Lys17 of the target is where we begin: a positively charged residue in the phosphate-binding loop of thymidylate kinase, an enzyme that uses ATP to phosphorylate dTMP. Around it lie Asp13, Lys14 and Ser18, with Arg99 close by. What does a small protein need in order to settle here?

The target is thymidylate kinase from an unclassified member of candidate division Zixibacteria, and the sequence shown may be one domain of it.

Target sequence: MRKGLLISFEGLDKVGKSTQVDRLMEHLTEHRKLNPILVREPGSTEVGEKIRDILADPALKGKISPLCEFMLYSASRAQLVTEVISPKLSAGELVIADRYYDSSSAYQGFGRGISLEFINKVNATVTLDLVPDLSILLTVENFVSESRKKPDRFAPNLFDDRLEQEFMDFRKKVQQGFWEIAQKEPDRFLVLDANEKREQLAKKIAARVDKLIKEKS

Beyond the charged loop, the site offers a greasy hollow lined by Pro42, Leu55, Ala56 and Tyr73, a ridge at Pro58 and Ala59, an aromatic patch at Phe167 and Phe170, and an acidic edge at Asp161 and Glu164. The binder is a 65-residue minibinder, and it is our first baseline.

Starting binder: MTVKEQLRELALAGRFEEYLELKAEHGIPPDPYLLSMLYDDYDVYIVDDYIVYDYGDYVVVRRRR

A model of the two together, with the target as the first chain:
């Protein structure tokens, strides 16, 4: 039986997710005098870091099929859960995951088009059904609406490049995917607007996590 | 030295055509969205006719289309 807390961070790249992870870790360590454990995906185990090297290897780009990509992420996740997450939660510890299975649903499911039914089955298996107590989703302005504004703040002057436009279209599918996932599980997700000031976001995250910790203790 | 490290060194030296030749030799496509799930914070900028994605330990360069 799990005694600890699992908190995940989700969202697109370039939405400030890493900054918010770091600020929460600082809050928990410095202000709450806790010893949270931070893990990242893929990675954080010897096996997972080798899998990350495969996924990031430029010599393998274009040679890794979407299904293989998903299975590699899932293999890293299976090892991370078994080796680190599950034992730490059983020991009553607080685990912060920088990405978790929702990232695969969003990226490989909604983005790549792999069957969500298949992804859900694999996610449940490789995580040993360990669902986050709280998932923090950082979103950008237009992830669910038809907007005449530019779609993304991280590369606005690249819209006239055809390959960047295709990449932005992929990112729209991923962000829509995160939104749909969060809507189905509103009690688990804290959905935040990544365009808010970083200090404001950090305060909202810290407050929600502090509440969760108080409720669990 | 890995291909990833060789590509990074060429990119940092501004030797973009040599970068692209090495990439083509190894069949490496311009697919930055795979890296977007691996790297959360990175810079994207334009140099002449090239787009540069600076992930830190790895640099992706491609021609603008």
């Amino acid at each position: 039986m799990r005694k600890g807390l699992l908190i995940s961070f989700e969202g697109l790249d370039k939405v400030g997710k890493s900054t918010q992870v770091d600020r929460l870790m600082e809050h928990l360590t410095e202000h709450r005098k806790l010893n949270p454990i931070l893990v990242r995906e893929p990675g954080s185990t010897e096996v997972g870091e080798k899998i990350r090297d495969i996924l990031a290897d430029p010599a393998l780009k274009g040679k890794i099929s979407p299904l293989c990509e998903f299975m590699l992420y899932s293999a890293s996740r299976a090892q991370l859960v078994t080796e680190v997450i599950s034992p730490k939660l059983s020991a009553g510890e607080l685990v912060i995951a920088d990405r978790y299975y929702d990232s695969s649903s969003a990226y490989q499911g909604f983005g790549r088009g792999i069957s969500l039914e298949f992804i859900n089955k694999v996610n449940a298996t490789v995580t040993l059904d360990l669902v986050p107590d709280l998932s923090i989703l950082l979103t950008v302005e237009n992830f669910v609406s038809e907007s005449r504004k530019k779609p993304d703040r991280f590369a606005p002057n690249l819209f006239d490049d055809r390959l960047e436009q295709e990449f932005m279209d992929f990112r729209k599918k991923v962000q829509q995917g995160f939104w749909e996932i969060a809507q189905k599980e509103p009690d688990r997700f804290l959905v935040l607007d990544a365009n808010e000031k970083r200090e404001q976001l950090a305060k909202k995250i810290a407050a929600r996590v502090d509440k969760l910790i108080k409720e669990k203790s | 030295m890995t291909v990833k490290e060789q590509l990074r060194e060429l990119a940092l030296a501004g030797r973009f055509e040599e970068y692209l030749e090495l990439k083509a030799e190894h069949g490496i496509p311009p697919d930055p969205y795979l890296l977007s799930m691996l790297y959360d914070d990175y810079d994207v900028y334009i140099v002449d006719d090239y787009i540069v994605y600076d992930y830190g330990d790895y640099v992706v360069v491609r021609r603008r289309r």

In this baseline, the binder's Asp40 forms a modelled salt bridge with target Lys17 and Arg99. Keep one caution in mind: structures and outcomes alike are computed, and no experiment stands behind them. Each mutant is compared with the best design so far.

Take L38W/R62L, one substitution in helix 3 of the binder and one in strand 3. What is the predicted consequence for binding?

Result: Decline, by prediction, and the baseline stays. Binder Leu38 sits in the hollow against Pro42, Leu55, Ala56 and Tyr73, while binder Arg62 bridges Asp161 and Glu164. The mutant gives no reliable pose, so its new contacts are unknown. Leucine carries no charge to offer those two acids, which may contribute, but the two substitutions cannot be separated.

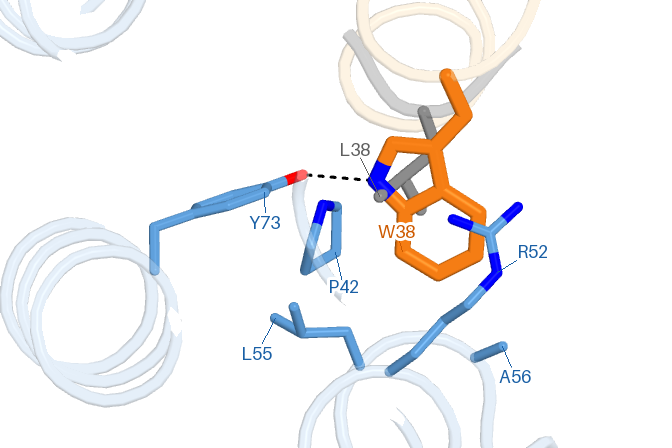
L38W in close-up, with the old side chain in gray, the new one in orange, and target residues Pro42, Arg52, Leu55, Ala56 and Tyr73 in blue. In every panel, a dashed line is a polar contact in that particular model; the discussion ignores those that don't recur across predictions.

Next, Y39F, in the binder loop that follows helix 3. Does it weaken the predicted interaction between binder and target?

Result: Yes, the interaction is predicted to weaken, so Tyr39 remains. In the baseline this tyrosine only grazes target Asp13, Arg52 and Ala56, and the model cannot place the phenylalanine with confidence. The substitution removes just a hydroxyl group, so the likely inference is that some polarity is useful beside these charged neighbors.

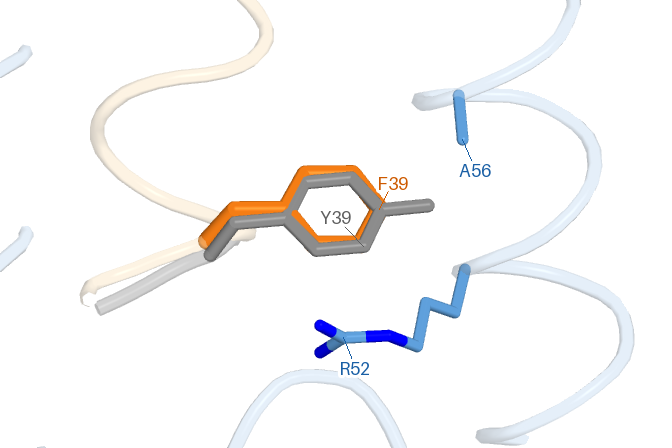
Y39F in close-up, beside target residues Arg52 and Ala56.

Now M37W, in helix 3 of the binder. Where does this mutant land relative to the baseline?

Result: Far below it, in the model's ranking, and Met37 is kept. Methionine lies against target Tyr73, Ser103 and Tyr107. No trustworthy placement emerges for tryptophan. Its much larger, rigid ring system is probably too bulky for the space that methionine fills.

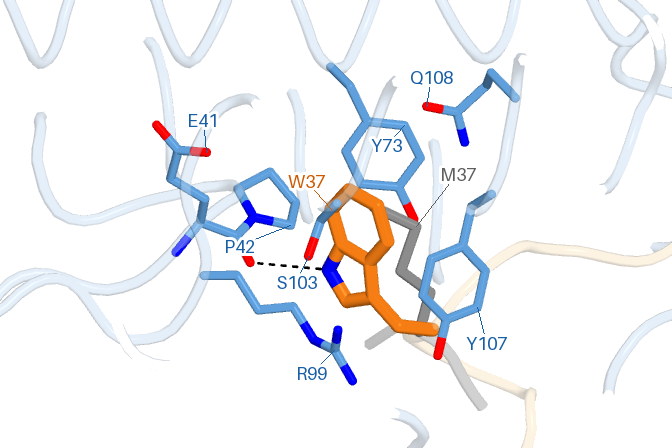
M37W in close-up, with target residues Glu41, Pro42, Tyr73, Arg99, Ser103, Tyr107 and Gln108.

Consider V3K, near the start of binder helix 1. What is the verdict?

Result: Detrimental, as predicted, so valine stays at position 3. It has no steady contact with the target, and the lysine mutant yields no dependable pose that would reveal a new one. The nearby target surface is Pro58, which is nonpolar, so a charged side chain plausibly gains little there.

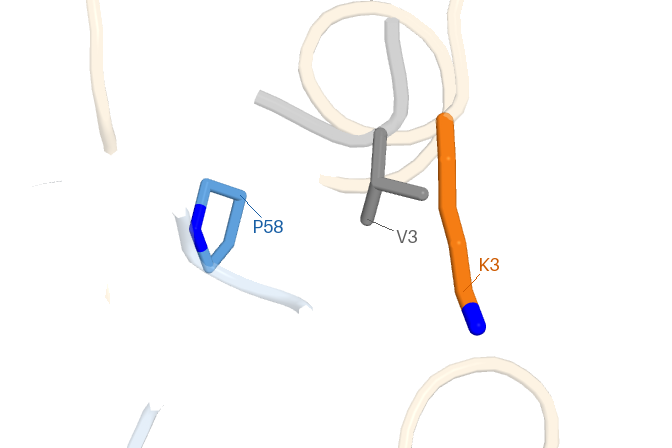
V3K in close-up, near target residue Pro58.

The next mutant combines three substitutions, Y33M/S36A/Y39F, the first two in helix 3 and the third in the loop after it. In the computational model, does the set tighten or loosen the complex?

Result: It loosens the modelled complex, and none of the three is carried forward. Binder Tyr33 rests on target Arg112, Phe167 and Phe170, Ser36 touches Asp13, and Tyr39 lies at the fringe of Asp13, Arg52 and Ala56. The mutant's own contacts cannot be read with confidence. Y39F is also predicted to be harmful alone, so it may contribute here, but the shares of Y33M and S36A stay unknown.

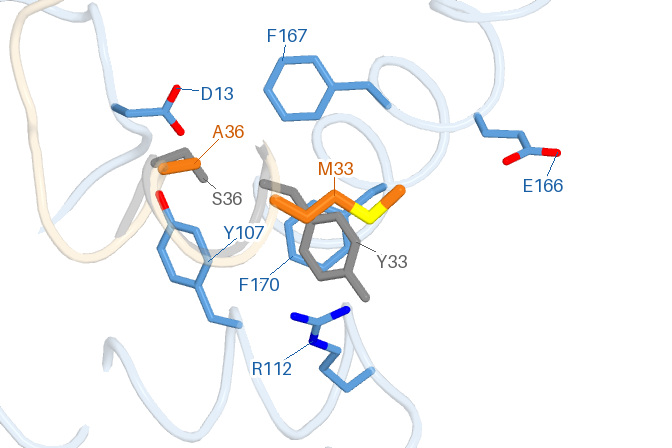
Y33M and S36A in close-up, with target residues Asp13, Tyr107, Arg112, Glu166, Phe167 and Phe170.

What about K4R, in binder helix 1? Does this mutant retain less predicted affinity for the target than the baseline?

Result: Yes, it is predicted to retain less, and Lys4 stays. The lysine lies along target Pro58; where the arginine goes is unresolved. Both side chains are positively charged, so loss of charge is not the explanation, and the contacts offer no clear alternative.

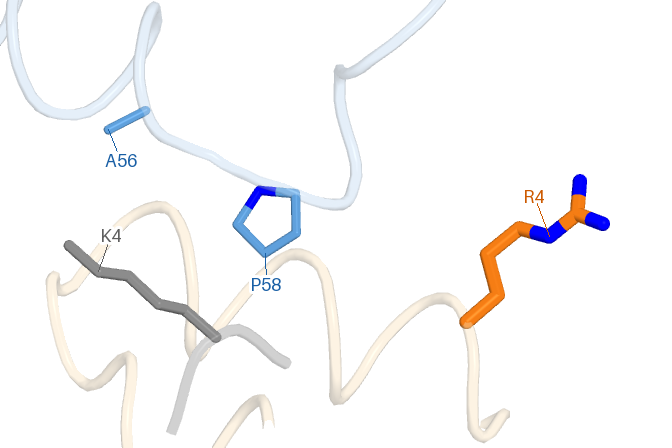
K4R in close-up, laid onto the earlier design's pose, with target residues Ala56 and Pro58.

Another triple: V3L/P30D/L35N, placing changes in helix 1, a loop and helix 3. What is the predicted effect on binding?

Result: Improvement, by prediction; all three substitutions enter the new baseline. Leu3 now rests on target Pro58 and Ala59, where Val3 made no steady contact. Asp30, previously a proline without steady contact, comes only marginally near Leu163. Asn35 forms hydrogen bonds to Glu69 and Tyr73, where Leu35 merely skirted Ala56 and Lys61. Elsewhere, binder Ile51 loses its contact with Asp161. Leucine's greater nonpolar reach may help at position 3, but no single substitution can claim the gain.

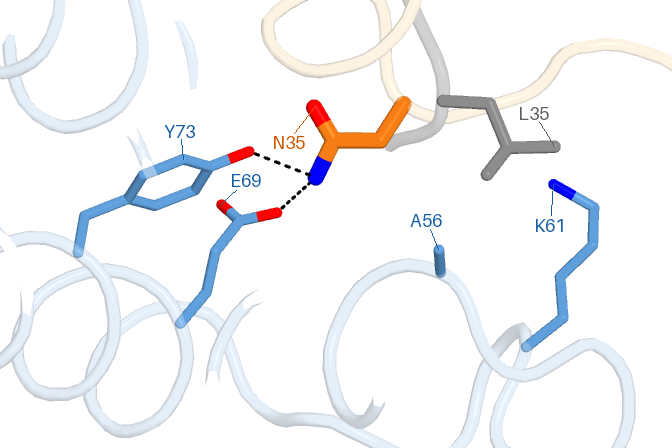
L35N in close-up, with target residues Ala56, Lys61, Glu69 and Tyr73.

Turn to P29S, in the loop before helix 3. Does it weaken the predicted interaction?

Result: No, the interaction is predicted to tighten, and Ser29 joins the baseline. Pro29 leans on target Lys61; Ser29 instead makes a backbone-to-backbone hydrogen bond with it. Proline's ring restricts backbone hydrogen bonding, so relief from that limit is a reasonable inference. Other contacts appear too: the backbones of His26 and Met37 bond to Lys63 and Arg99, and Ser36 reaches Phe167.

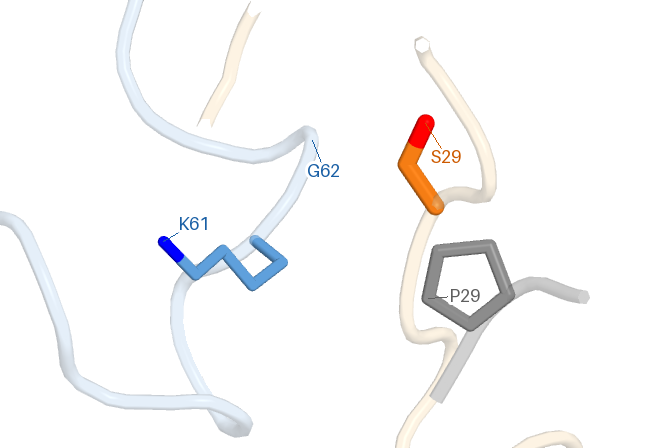
P29S in close-up, with target residues Lys61 and Gly62.

Now G27F/L34K, one substitution in the loop after helix 2 and one in helix 3. Where does the mutant land relative to the baseline?

Result: Far below it, by prediction, so Gly27 and Leu34 remain. Glycine is only a marginal neighbor of target Lys61 and Lys63, while Leu34 lies against Lys61. The mutant has no pose worth interpreting. Lysine at position 34 would bring one positive charge toward another, a plausible source of repulsion, though G27F may share the blame.

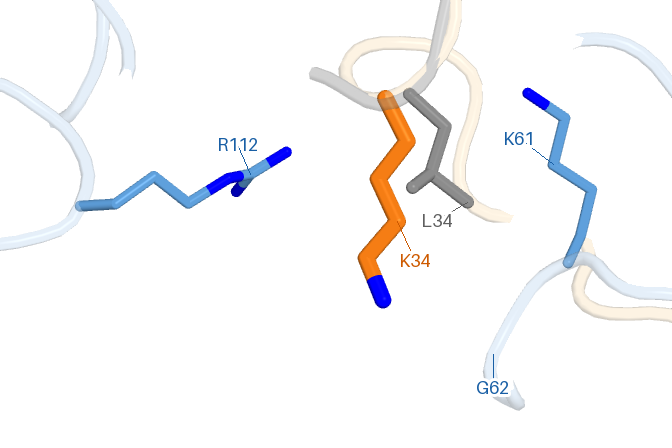
L34K in close-up, with target residues Lys61, Gly62 and Arg112.

Consider I28P, in the same loop. What is the verdict on this substitution?

Result: Strongly detrimental, as predicted, and Ile28 is retained. Isoleucine covers target Pro58 and Lys61, but the model leaves proline's contacts uncertain. Both residues are nonpolar, so greasiness alone does not seem to be enough; proline's smaller, rigid ring may be a poor substitute for isoleucine's branched chain.

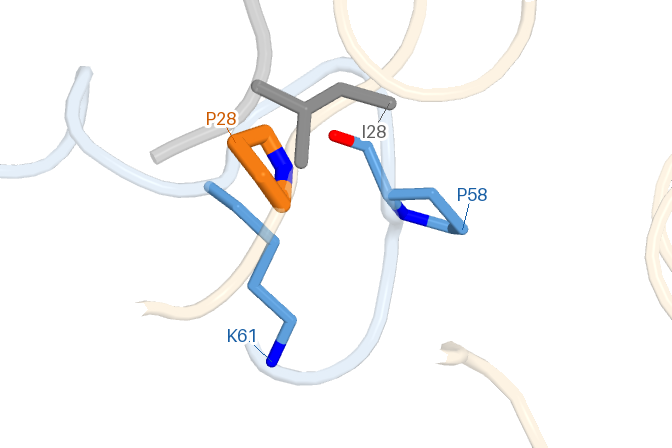
I28P in close-up, laid onto the earlier design's pose, with target residues Pro58 and Lys61.

R62K keeps a positive charge in strand 3 of the binder. In the computational model, does it tighten or loosen the complex?

Result: It loosens the modelled complex, and Arg62 stays. Arginine forms salt bridges with target Asp161 and Glu164 and touches Leu163; lysine has only a marginal contact with Glu164. Binder Asp31 gains a salt bridge with Arg112 but also comes near the like-charged Glu69, and Leu34 gains Tyr73. Meanwhile Ile28 loses Lys61, Tyr42 loses its hydrogen bond to Arg171, and Tyr53 loses its bond to Glu164. Arginine's broader charged group probably serves two acids better than lysine's single amine.

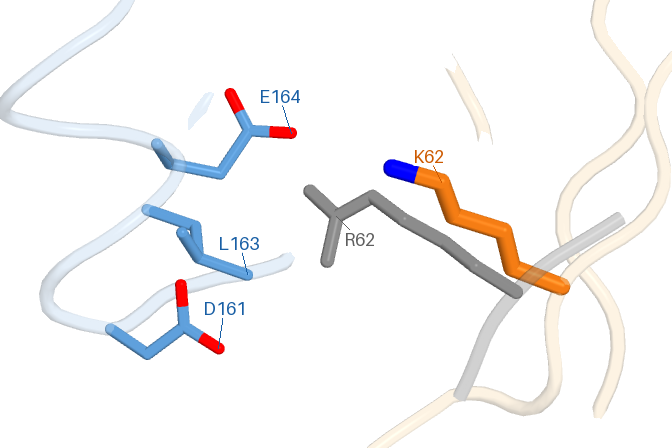
R62K in close-up, with target residues Asp161, Leu163 and Glu164.

Next comes S29G/Y58W, with both substitutions in binder loops. Does the mutant retain less predicted affinity than the baseline?

Result: Yes, less is predicted to remain, so Ser29 and Tyr58 stay. Yet Gly29 keeps the backbone hydrogen bond with target Lys61, and Trp58 still lies against Pro58, as Tyr58 does. The losses are elsewhere: Leu3 leaves Ala59, Leu7 leaves Pro58, and His26 gives up its backbone bond to Lys63. Asp31 gains a salt bridge with Arg112, and Ile51 gains Asp161. The contacts do not show which substitution is responsible.

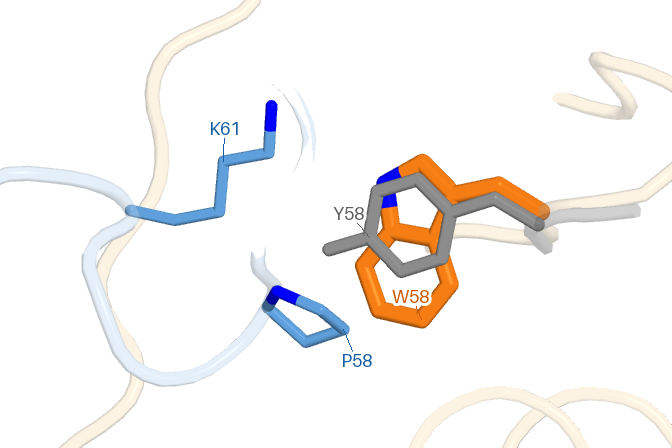
Y58W in close-up, with target residues Pro58 and Lys61.

Y19N/Y33A changes two tyrosines, one in helix 2 and one in helix 3. What is the predicted consequence?

Result: Improvement, by prediction, and both substitutions are carried forward. Position 19 has no steady target contact before or after. At position 33, tyrosine touches target Arg112 and Phe170; alanine touches Phe167 and Phe170, and its backbone bonds to Arg112. Tyr42 loses its bond to Arg171, and Tyr53 its packing against Glu164. A small nonpolar side chain may suit the aromatic patch, but Y19N could also contribute.

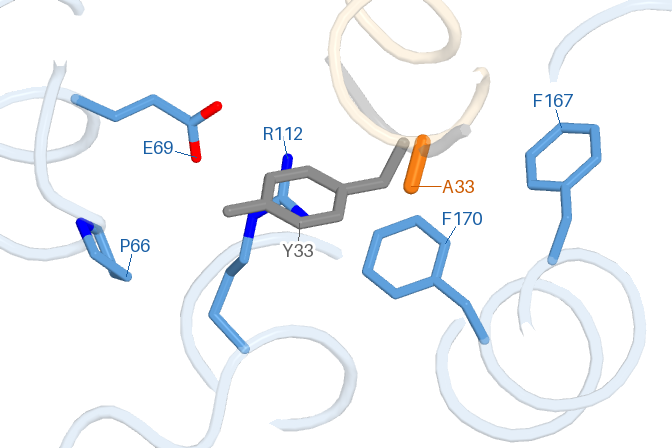
Y33A in close-up, with target residues Pro66, Glu69, Arg112, Phe167 and Phe170.

Take I46A, in strand 1 of the binder. Does it weaken the predicted interaction?

Result: No, the interaction is predicted to be essentially unaffected, and the baseline keeps Ile46. Neither side chain has a steady target contact in this comparison, which fits the lack of a clear effect.

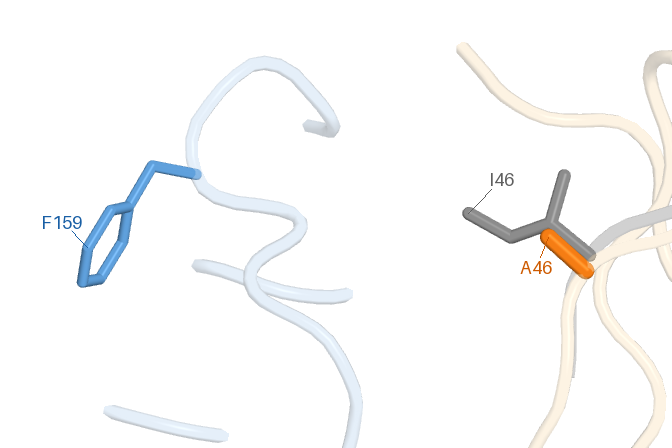
I46A in close-up, near target residue Phe159.

Now H26F/R63E/R64F, spanning helix 2, strand 3 and the tail after it. Where does the mutant land relative to the baseline?

Result: Far below it, by prediction, and none of the three is kept. His26 uses its backbone to bond target Lys63, while Arg63 and Arg64 hover at the edge of Asp161. The mutant's pose is too uncertain to show what replaces these contacts. Glutamate at 63 would place negative charge near an acid, a likely penalty, but the trio cannot be untangled.

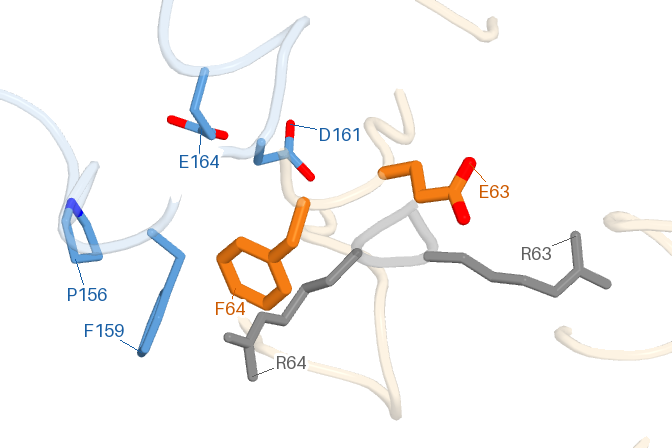
R64F and R63E in close-up, laid onto the earlier design's pose, with target residues Pro156, Phe159, Asp161 and Glu164.

And V60D, in strand 3? What is the verdict?

Result: Beneficial, as predicted, so Asp60 enters the baseline. Neither valine nor aspartate has a steady target contact. Elsewhere, Met37 gains Arg99, Tyr42 regains its bond to Arg171, and Arg65 gains Leu163, while Ala33 loses its backbone bond to Arg112. These shifts accompany the gain, but do not explain how a residue away from the interface produces it.

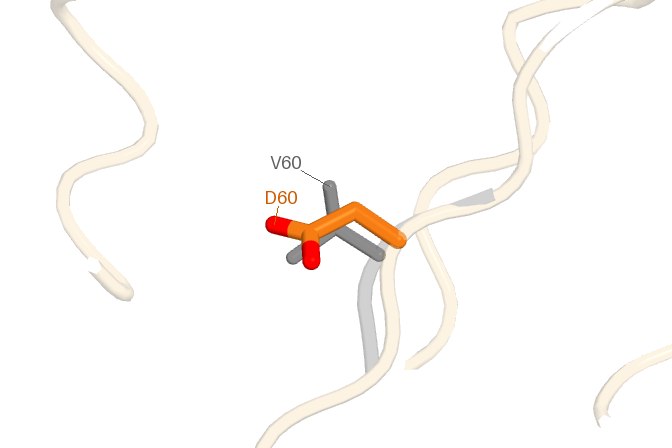
V60D in close-up, with no target residue near enough to be drawn.

The V60D mutant is the overall best, predicted to be far better than the starting design. It carries V3L, Y19N, P29S, P30D, Y33A, L35N and V60D.

Final binder: MTLKEQLRELALAGRFEENLELKAEHGISDDPALNSMLYDDYDVYIVDDYIVYDYGDYVDVRRRR

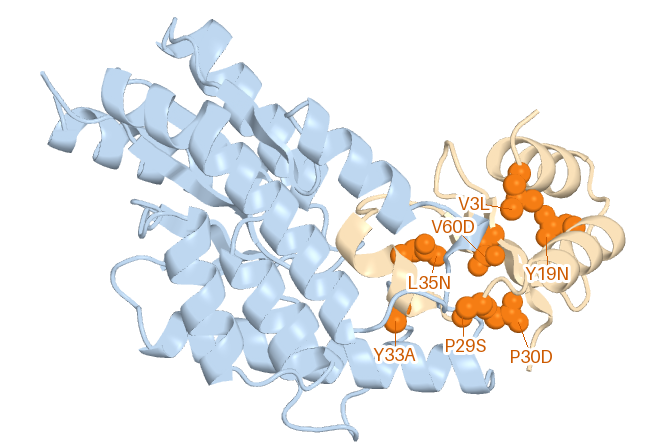
The whole final complex, with the target in pale blue, the binder in pale orange, and the side chains that differ from the start as orange spheres.

So what does this target want from a binder? The predictions favor a nonpolar helix 3 face: Leu38 in the hollow formed by Pro42, Leu55, Ala56 and Tyr73, and Met37 beside Tyr73, Ser103 and Tyr107. Tryptophan is best avoided at 37; at 38 the warning is weaker, because L38W is tested only with R62L.

Around Pro58 and Lys61, they favor nonpolar Leu3 and Ile28, with lysine disfavored at 3 and proline at 28. Lys4 is preferred over arginine, for reasons that remain unclear. Ser29 outperforms proline, and its backbone bond to Lys61 looks useful. Leu34 also covers Lys61; adding positive charge there looks risky, though that evidence comes from a pair.

At the acidic edge, Arg62 is the clearest charge requirement: lysine alone falls short. Nearby, the final model also gives Arg64 a salt bridge with Asp160, so acidic or aromatic replacements in this stretch deserve caution. At the phosphate-binding loop, Asp40 bonds to Lys14 and Ser18 in the final model, although no substitution tests it. Tyr39 favors keeping its hydroxyl.

Small Ala33 appears to suit Phe167 and Phe170, and polar Asn35 is compatible with its surroundings, but both arrive with other substitutions. Position 46 tolerates alanine in the one background tested. Finally, Asp60 is a reminder that a predicted gain can come from a residue that never touches the target.